# Side-chain replacements in a minibinder against a bacterial CENP-V/GFA protein

The starting design is a helical minibinder of 66 residues that lays its second and third helices against strands and loops of a bacterial CENP-V/GFA domain-containing protein. All structures and binding changes here are computed predictions, not experimental observations.

Target sequence: MTGRCHCGNLEIVFETNLSPKDMVPRACQCSFCRKHSTAAISDPAGHVTFLAKDPKKLNRYTFGLGSTEFLICRTCGVYVGAFMPSGDEAAFANVMASALDLREEFPNPPIAVHRTQENFEERQNRRREMWTPATLVQVPE

Starting design: QHRHMTPRELRREIERLARRIMRLAPDNPALRRIARLIARSSKADPEEARRELRQILRHLERRARQ

Computed backbone of the complex, before any changes:
Amino acid sequence: MTGRCHCGNLEIVFETNLSPKDMVPRACQCSFCRKHSTAAISDPAGHVTFLAKDPKKLNRYTFGLGSTEFLICRTCGVYVGAFMPSGDEAAFANVMASALDLREEFPNPPIAVHRTQENFEERQNRRREMWTPATLVQVPE
Amino acid sequence: QHRHMTPRELRREIERLARRIMRLAPDNPALRRIARLIARSSKADPEEARRELRQILRHLERRARQ
Repeated sequence: MTGRCHCGNLEIVFETNLSPKDMVPRACQCSFCRKHSTAAISDPAGHVTFLAKDPKKLNRYTFGLGSTEFLICRTCGVYVGAFMPSGDEAAFANVMASALDLREEFPNPPIAVHRTQENFEERQNRRREMWTPATLVQVPE
Repeated sequence: QHRHMTPRELRREIERLARRIMRLAPDNPALRRIARLIARSSKADPEEARRELRQILRHLERRARQ
């Protein structure tokens, strides 16, 4: 599946054997995600590449402990996914279903997700197992 | 594998990695375009380009074994 922000500076290539009809988006209930009306999808057996064609126009927004970066286009304001670096050459992400070209093919409404009982280590381990292996590509000038 | 590569060795490794990705993803024109773009723009930060290509390639090689 391919996707993009509105202006096209951020691109997505999501490699999965799952179809949109078999996916249930997750709506994280943290204060950031509620402001964006999020609908996150992932596949731990897949891979997602995020491409920033102009890295100066990529906002890698962080808050709290800063372990997760929220990828937002500085030009058009579209949030495309959450990205969690994990070690030297590993990273994991979820993808906003609304940023995919096939967005209208997702029939399942998002389900609310509350993770208030996890400590930091439990949350990181769950994400490494449930999120999608990911690569962020930033094209130098 | 060496931890320290000459600039010439690093550039050749980047080209090799990109070609390998393109061979393993014949039905994914978007991913092939990204691999070529990383390789062509790698001069400014060759180590970052190599890291990006290796991350993509690791997934493709894992998929190929299934």

On binder helix 2, Ile34, Leu37 and Ile38 cover a largely nonpolar patch formed by target Thr49, Leu51, Val137 and Val139. Binder Ser41 and Ala44 rest against target Pro140, while helix 3 runs past target Val137, Thr135 and His47. Salt bridges join binder Arg33 to target Glu11, binder Arg54 and Arg58 to target Glu89, and binder Arg63 to target Glu15. This design is the first incumbent, the running best on which each mutant is built and against which it is judged.

## 1. P26S and R51K

The mutant carrying P26S and R51K is expected to be a much stronger binder. On helix 3, binder Arg51 only grazes target Asp88 and Glu89, whereas the shorter lysine settles against Glu89. Binder Ile34 also gains contact with target Val137. Loop position 26 has no lasting target contact either way, though removing proline could relax the binder's backbone. Neither replacement can be credited alone, and both carry forward.

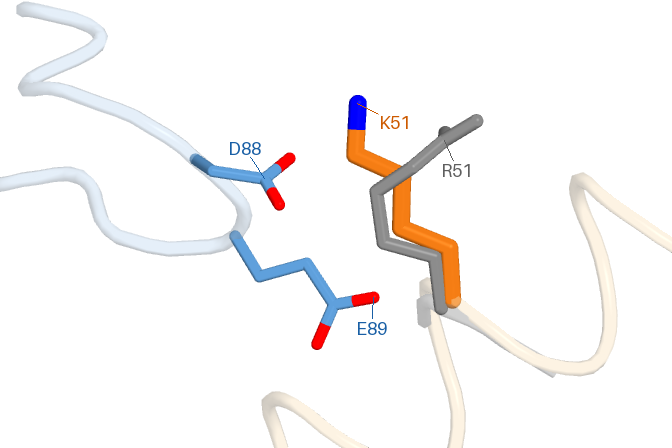
R51K beside target Asp88 and Glu89, with the old side chain in gray, the new one in orange and target residues in blue. Each close-up shows one of several predicted models, with close polar atoms joined by dashes; the text follows the consensus of the predictions, so the two can differ.

## 2. K51Y and R54A

With K51Y and R54A, predicted binding is much weaker. Binder Tyr51 hardly reaches target Glu89, and Ala54 gives up the arginine's packing and salt bridge there. Binder Ile34 also loses target Val137. Removing two positive charges beside an acidic loop is a plausible cause, and the incumbent stays.

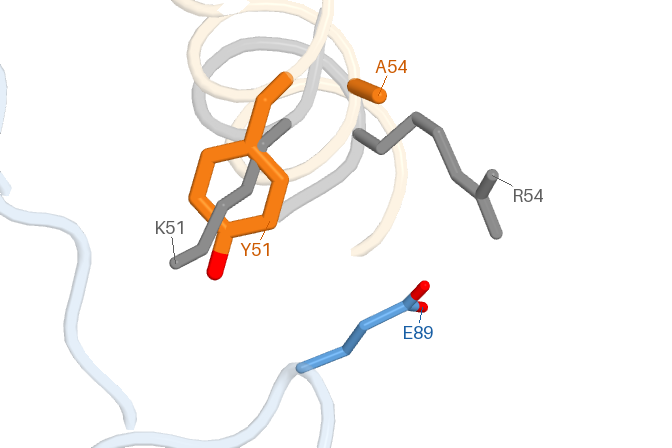
K51Y and R54A beside target Glu89.

## 3. R33M

R33M is predicted to impair binding severely. Binder Arg33, on helix 2, forms a salt bridge with target Glu11 that uncharged methionine cannot make. That loss may explain the result, but the mutant cannot be placed reliably on the target, so its contacts are unknown. Arg33 is retained.

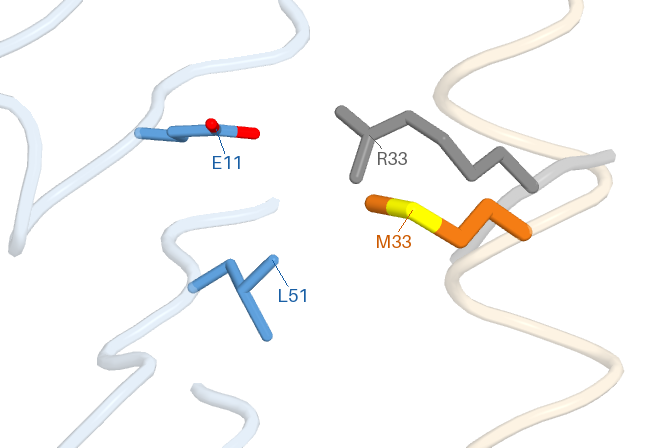
R33M with target Glu11 and Leu51.

## 4. H59G

H59G gives stronger predicted binding. On helix 3, binder His59 lies against target His47, which glycine scarcely reaches. Meanwhile, binder Arg62 gains a hydrogen bond to the backbone of target Ala45, and binder Arg63 settles against target Glu15 and Gly46, although binder Ala30 loosens from target Val13. Glycine usually destabilizes a helix, but removing the ring may let this end sit closer. The mutant becomes the incumbent.

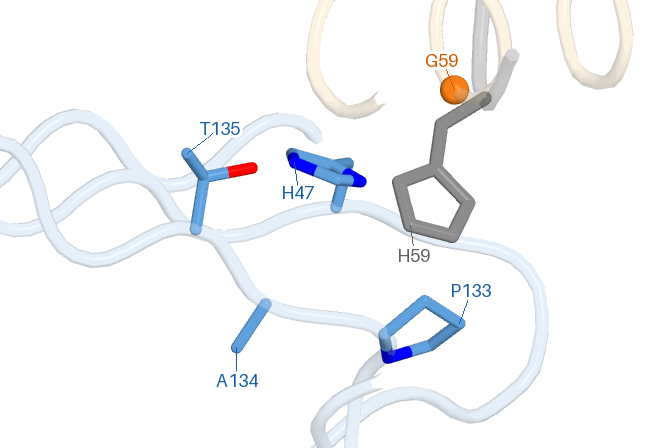
H59G with target His47, Pro133, Ala134 and Thr135.

## 5. E52M and G59L

Together, E52M and G59L are expected to make a far weaker binder. Binder Met52 keeps contact with target Val137 but loses target Thr135 and the hydrogen bond to the backbone of target Gln138. Binder Leu59 meets target His47 and Pro133, while binder Gln55 loses its packing against target Thr135. Restored bulk at 59 may hold the helix away, though the methionine could also be responsible. Neither is kept.

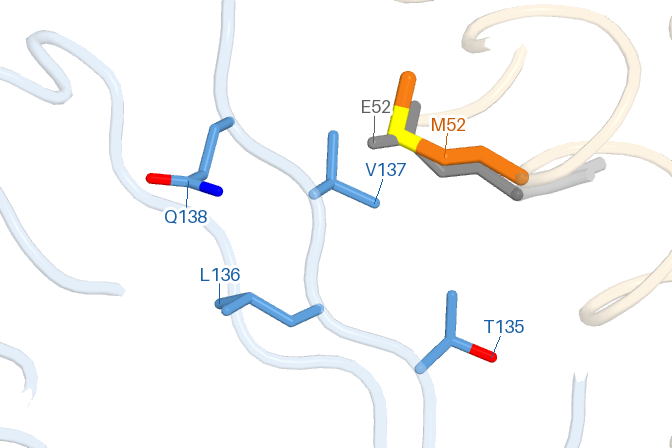
E52M beside target Thr135 through Gln138.

## 6. I34Y and R63H

For I34Y with R63H, predicted binding is far weaker. In the incumbent, binder Ile34 sits against target Thr49 and Leu51, and binder Arg63 makes a salt bridge to target Glu15 and a hydrogen bond to target Asn17. Tyrosine may be too bulky for the strand surface, and histidine is shorter than arginine and mostly neutral. With no dependable bound arrangement, both explanations remain conjecture. The incumbent stands.

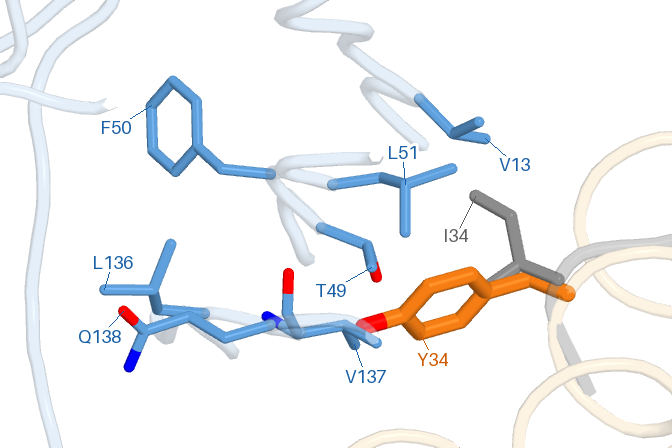
I34Y laid onto the earlier design's pose, with target residues including Val13, Thr49, Leu51 and Val137.

## 7. I38N and E52D

The pair I38N and E52D is predicted to impair binding greatly. Both new side chains still touch target Val137, but binder Asp52 lacks the hydrogen bond to target Gln138, and binder Leu37 loses target Leu51 and Val139. Other changes include a new hydrogen bond from binder Gln55 to target Thr135. Polar asparagine may unsettle the nonpolar face of helix 2, although its effect is not isolated. The mutant is dropped.

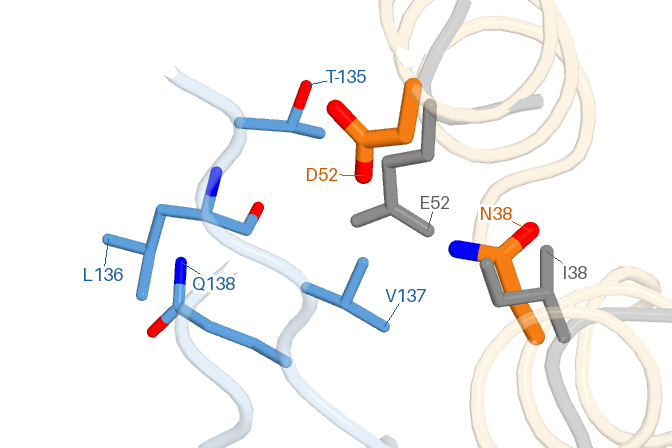
E52D and I38N beside target Thr135 through Gln138.

## 8. S41N

S41N leaves predicted binding about the same. At this helix 2 position, serine and asparagine both lean on target Pro140, so the larger polar side chain seems to fit without adding anything. The incumbent keeps Ser41.

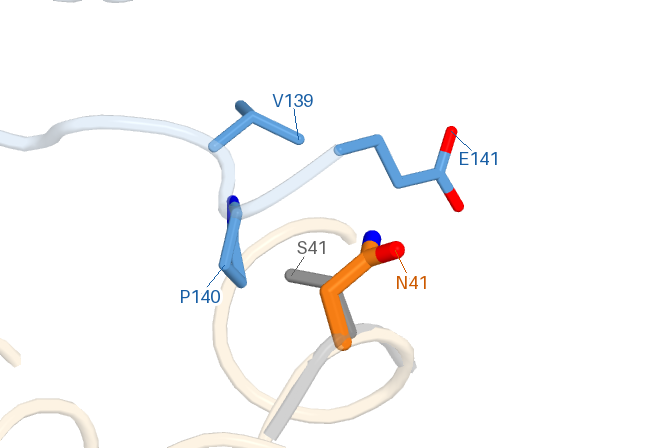
S41N with target Val139, Pro140 and Glu141.

## 9. R8E

The R8E mutant is expected to bind about as well as the incumbent. Neither side chain at this helix 1 position engages the target, which probably explains why charge reversal is tolerated. Binder Arg62 loses its hydrogen bond to target Ala45 at no evident cost. The replacement is not adopted.

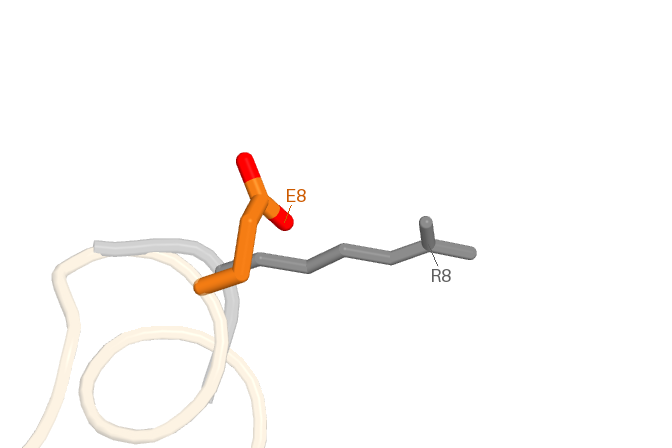
R8E, with no target residue close enough to draw.

## 10. R3Y

With R3Y, predicted binding is essentially unchanged. Position 3 lies in the binder's N-terminal loop, where neither arginine nor tyrosine finds a lasting partner on the target. The incumbent remains.

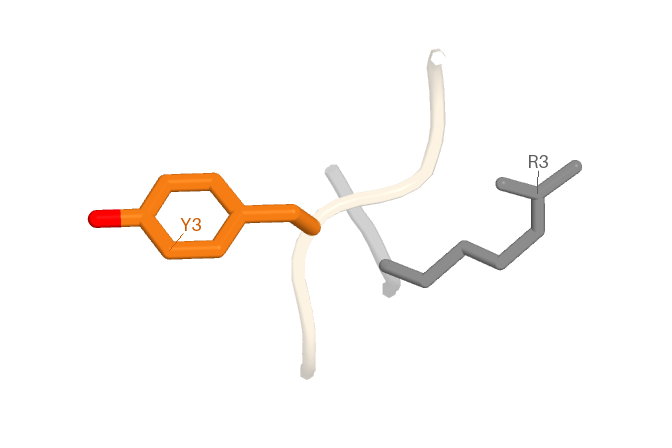
R3Y, with no target residue within drawing range.

## 11. A30Q and E52S

Combining A30Q and E52S makes little difference to predicted binding. On helix 2, binder Gln30 reaches target Thr2 and Val13, which alanine only skims, and binder Leu31 also meets that valine. Binder Ser52, however, loses the glutamate's hydrogen bond and most of its contact with target Thr135 and Val137. Gains and losses may cancel, or both may be minor. Neither replacement carries forward.

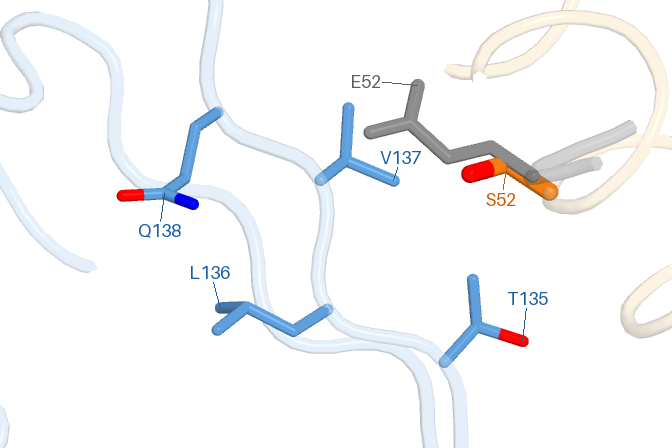
E52S beside target Thr135 through Gln138.

## 12. L31F and K51I

L31F with K51I is expected to yield a much weaker binder. In the incumbent, binder Leu31 lies just at the edge of target Val13, Glu15 and Thr49, and binder Lys51 rests against target Glu89. Phenylalanine might crowd the first site, while isoleucine removes a favorable charge from the second. The mutant's placement is too uncertain to check either idea, and the incumbent holds.

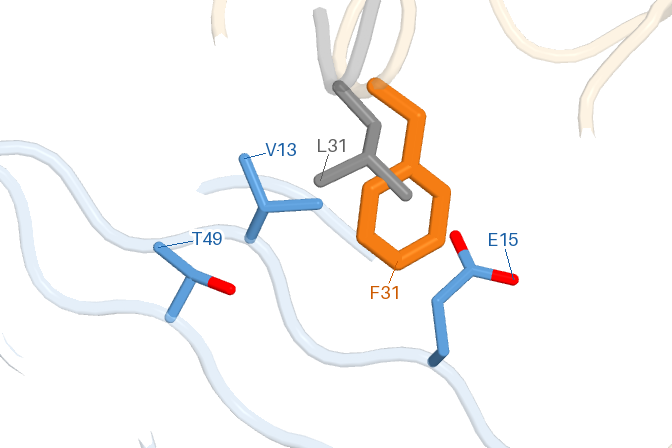
L31F with target Val13, Glu15 and Thr49.

## 13. R63G

R63G is predicted to impair binding. Glycine makes no lasting target contact, giving up the arginine's salt bridge to target Glu15, hydrogen bond to target Asn17 and packing against target Gly46. Binder Arg62 also loses its bond to target Ala45. A long, positive side chain appears to secure this end of helix 3, and Arg63 stays.

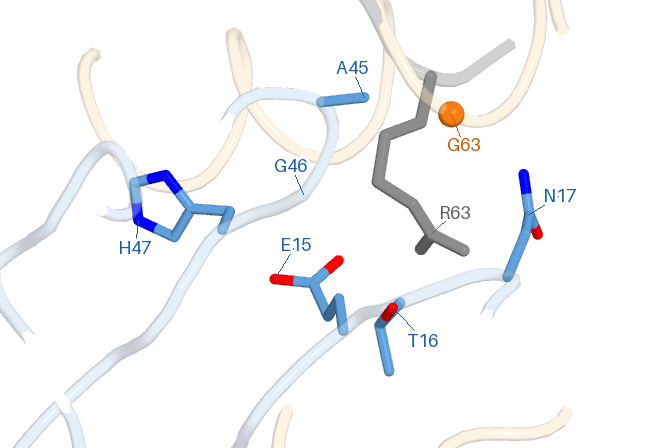
R63G with target Glu15 through Asn17 and Ala45 through His47.

## 14. S41A and E52Q

After S41A and E52Q, predicted binding is about level with the incumbent's. Binder Ala41 still meets target Pro140, suggesting that the serine hydroxyl is dispensable. Binder Gln52 keeps target Thr135 and Val137, while its hydrogen bond moves along the target backbone from Gln138 to Leu136. Binder Gln55 gains a hydrogen bond to target Thr135. The pair is set aside.

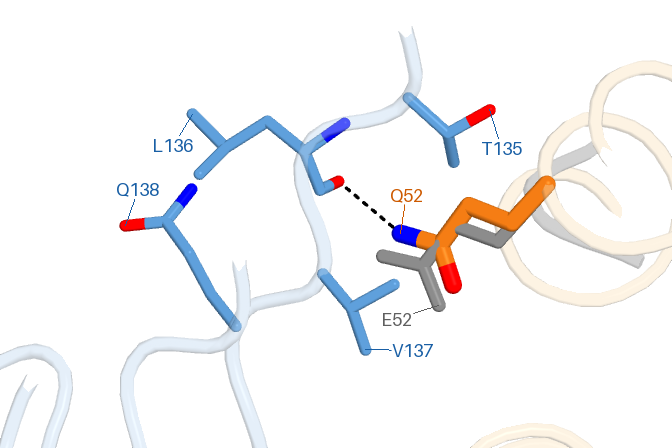
E52Q beside target Thr135 through Gln138.

## 15. E52Q

E52Q alone is predicted neither to improve nor to impair binding appreciably. Binder Gln52 again bonds to the backbone of target Leu136, and binder Gln55 bonds to target Thr135 while losing its packing against target Glu89. The negative charge at 52 therefore seems unnecessary. The incumbent is unchanged.

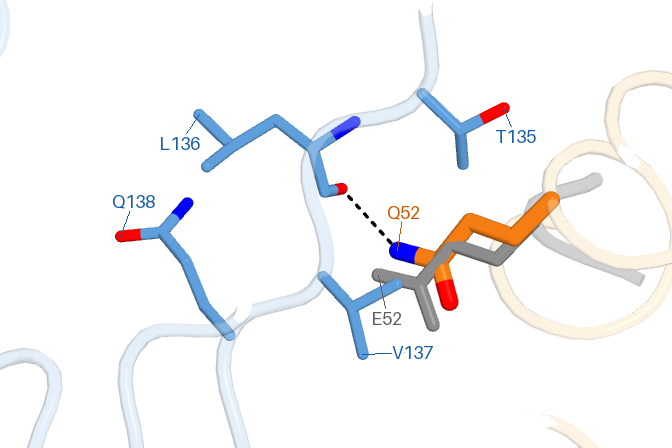
E52Q with target Thr135, Leu136, Val137 and Gln138.

## 16. S41N and E52N

The mutant with S41N and E52N is expected to be a stronger binder. Binder Asn41 stays against target Pro140, and binder Asn52 holds target Thr135 and Val137 without the glutamate's backbone hydrogen bond. Binder Gln55 bonds to target Thr135 and binder Arg63 gains target Thr16, while binder Arg62 loses target Ala45.

Since S41N alone changes little, E52N probably contributes, by itself or in combination. A compact, neutral amide may suit this strand, but the contacts do not fully explain the gain: the Gln55 bond also appears in mutants that fare no better. Both replacements are kept.

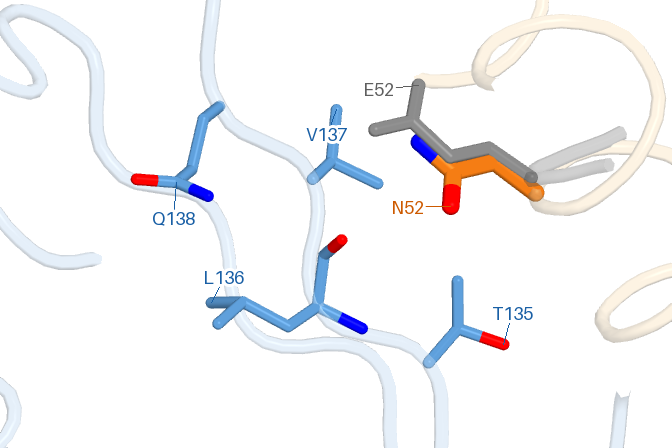
E52N beside target Thr135 through Gln138.

## The final design and what the target wants

The best design overall carries P26S, S41N, R51K, E52N and H59G. Its interface is modelled with confidence, and its predicted binding is much stronger than that of the starting design.

Final design: QHRHMTPRELRREIERLARRIMRLASDNPALRRIARLIARNSKADPEEARKNLRQILRGLERRARQ

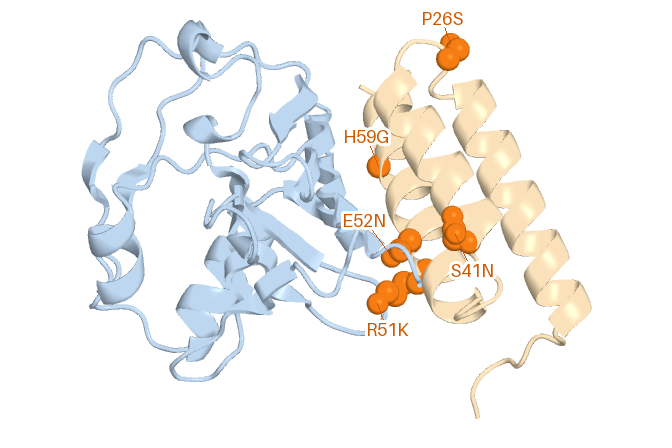
The whole final complex, with the target in pale blue, the binder in pale orange and side chains that differ from the start as orange spheres.

The predictions favor long, positive side chains facing the target's glutamates. Binder Arg33 pairs with target Glu11 and binder Arg63 with target Glu15, and single replacements support the value of both. Binder Arg50, Lys51, Arg54 and Arg58 gather around target Glu89.

On the strands, the predictions favor medium-sized aliphatic residues, with binder Ile34 against target Thr49 and Leu51 and binder Ile38 against target Val137, although this evidence comes from paired replacements. Binder Gln55 and Ile56 cover target Thr135 but are never varied. Glycine does best of the residues tried at binder position 59, apparently by leaving room near target His47. Binder positions 41 and 52 accept several small or polar residues, with asparagine at both the preferred combination.

The predictions argue against stripping positive charge from these acidic sites. More tentatively, they disfavor aromatic rings at binder positions 31 and 34, a polar residue at 38 and bulk at 59. The replacements tried away from the interface, at binder positions 3 and 8, offer no predicted gain.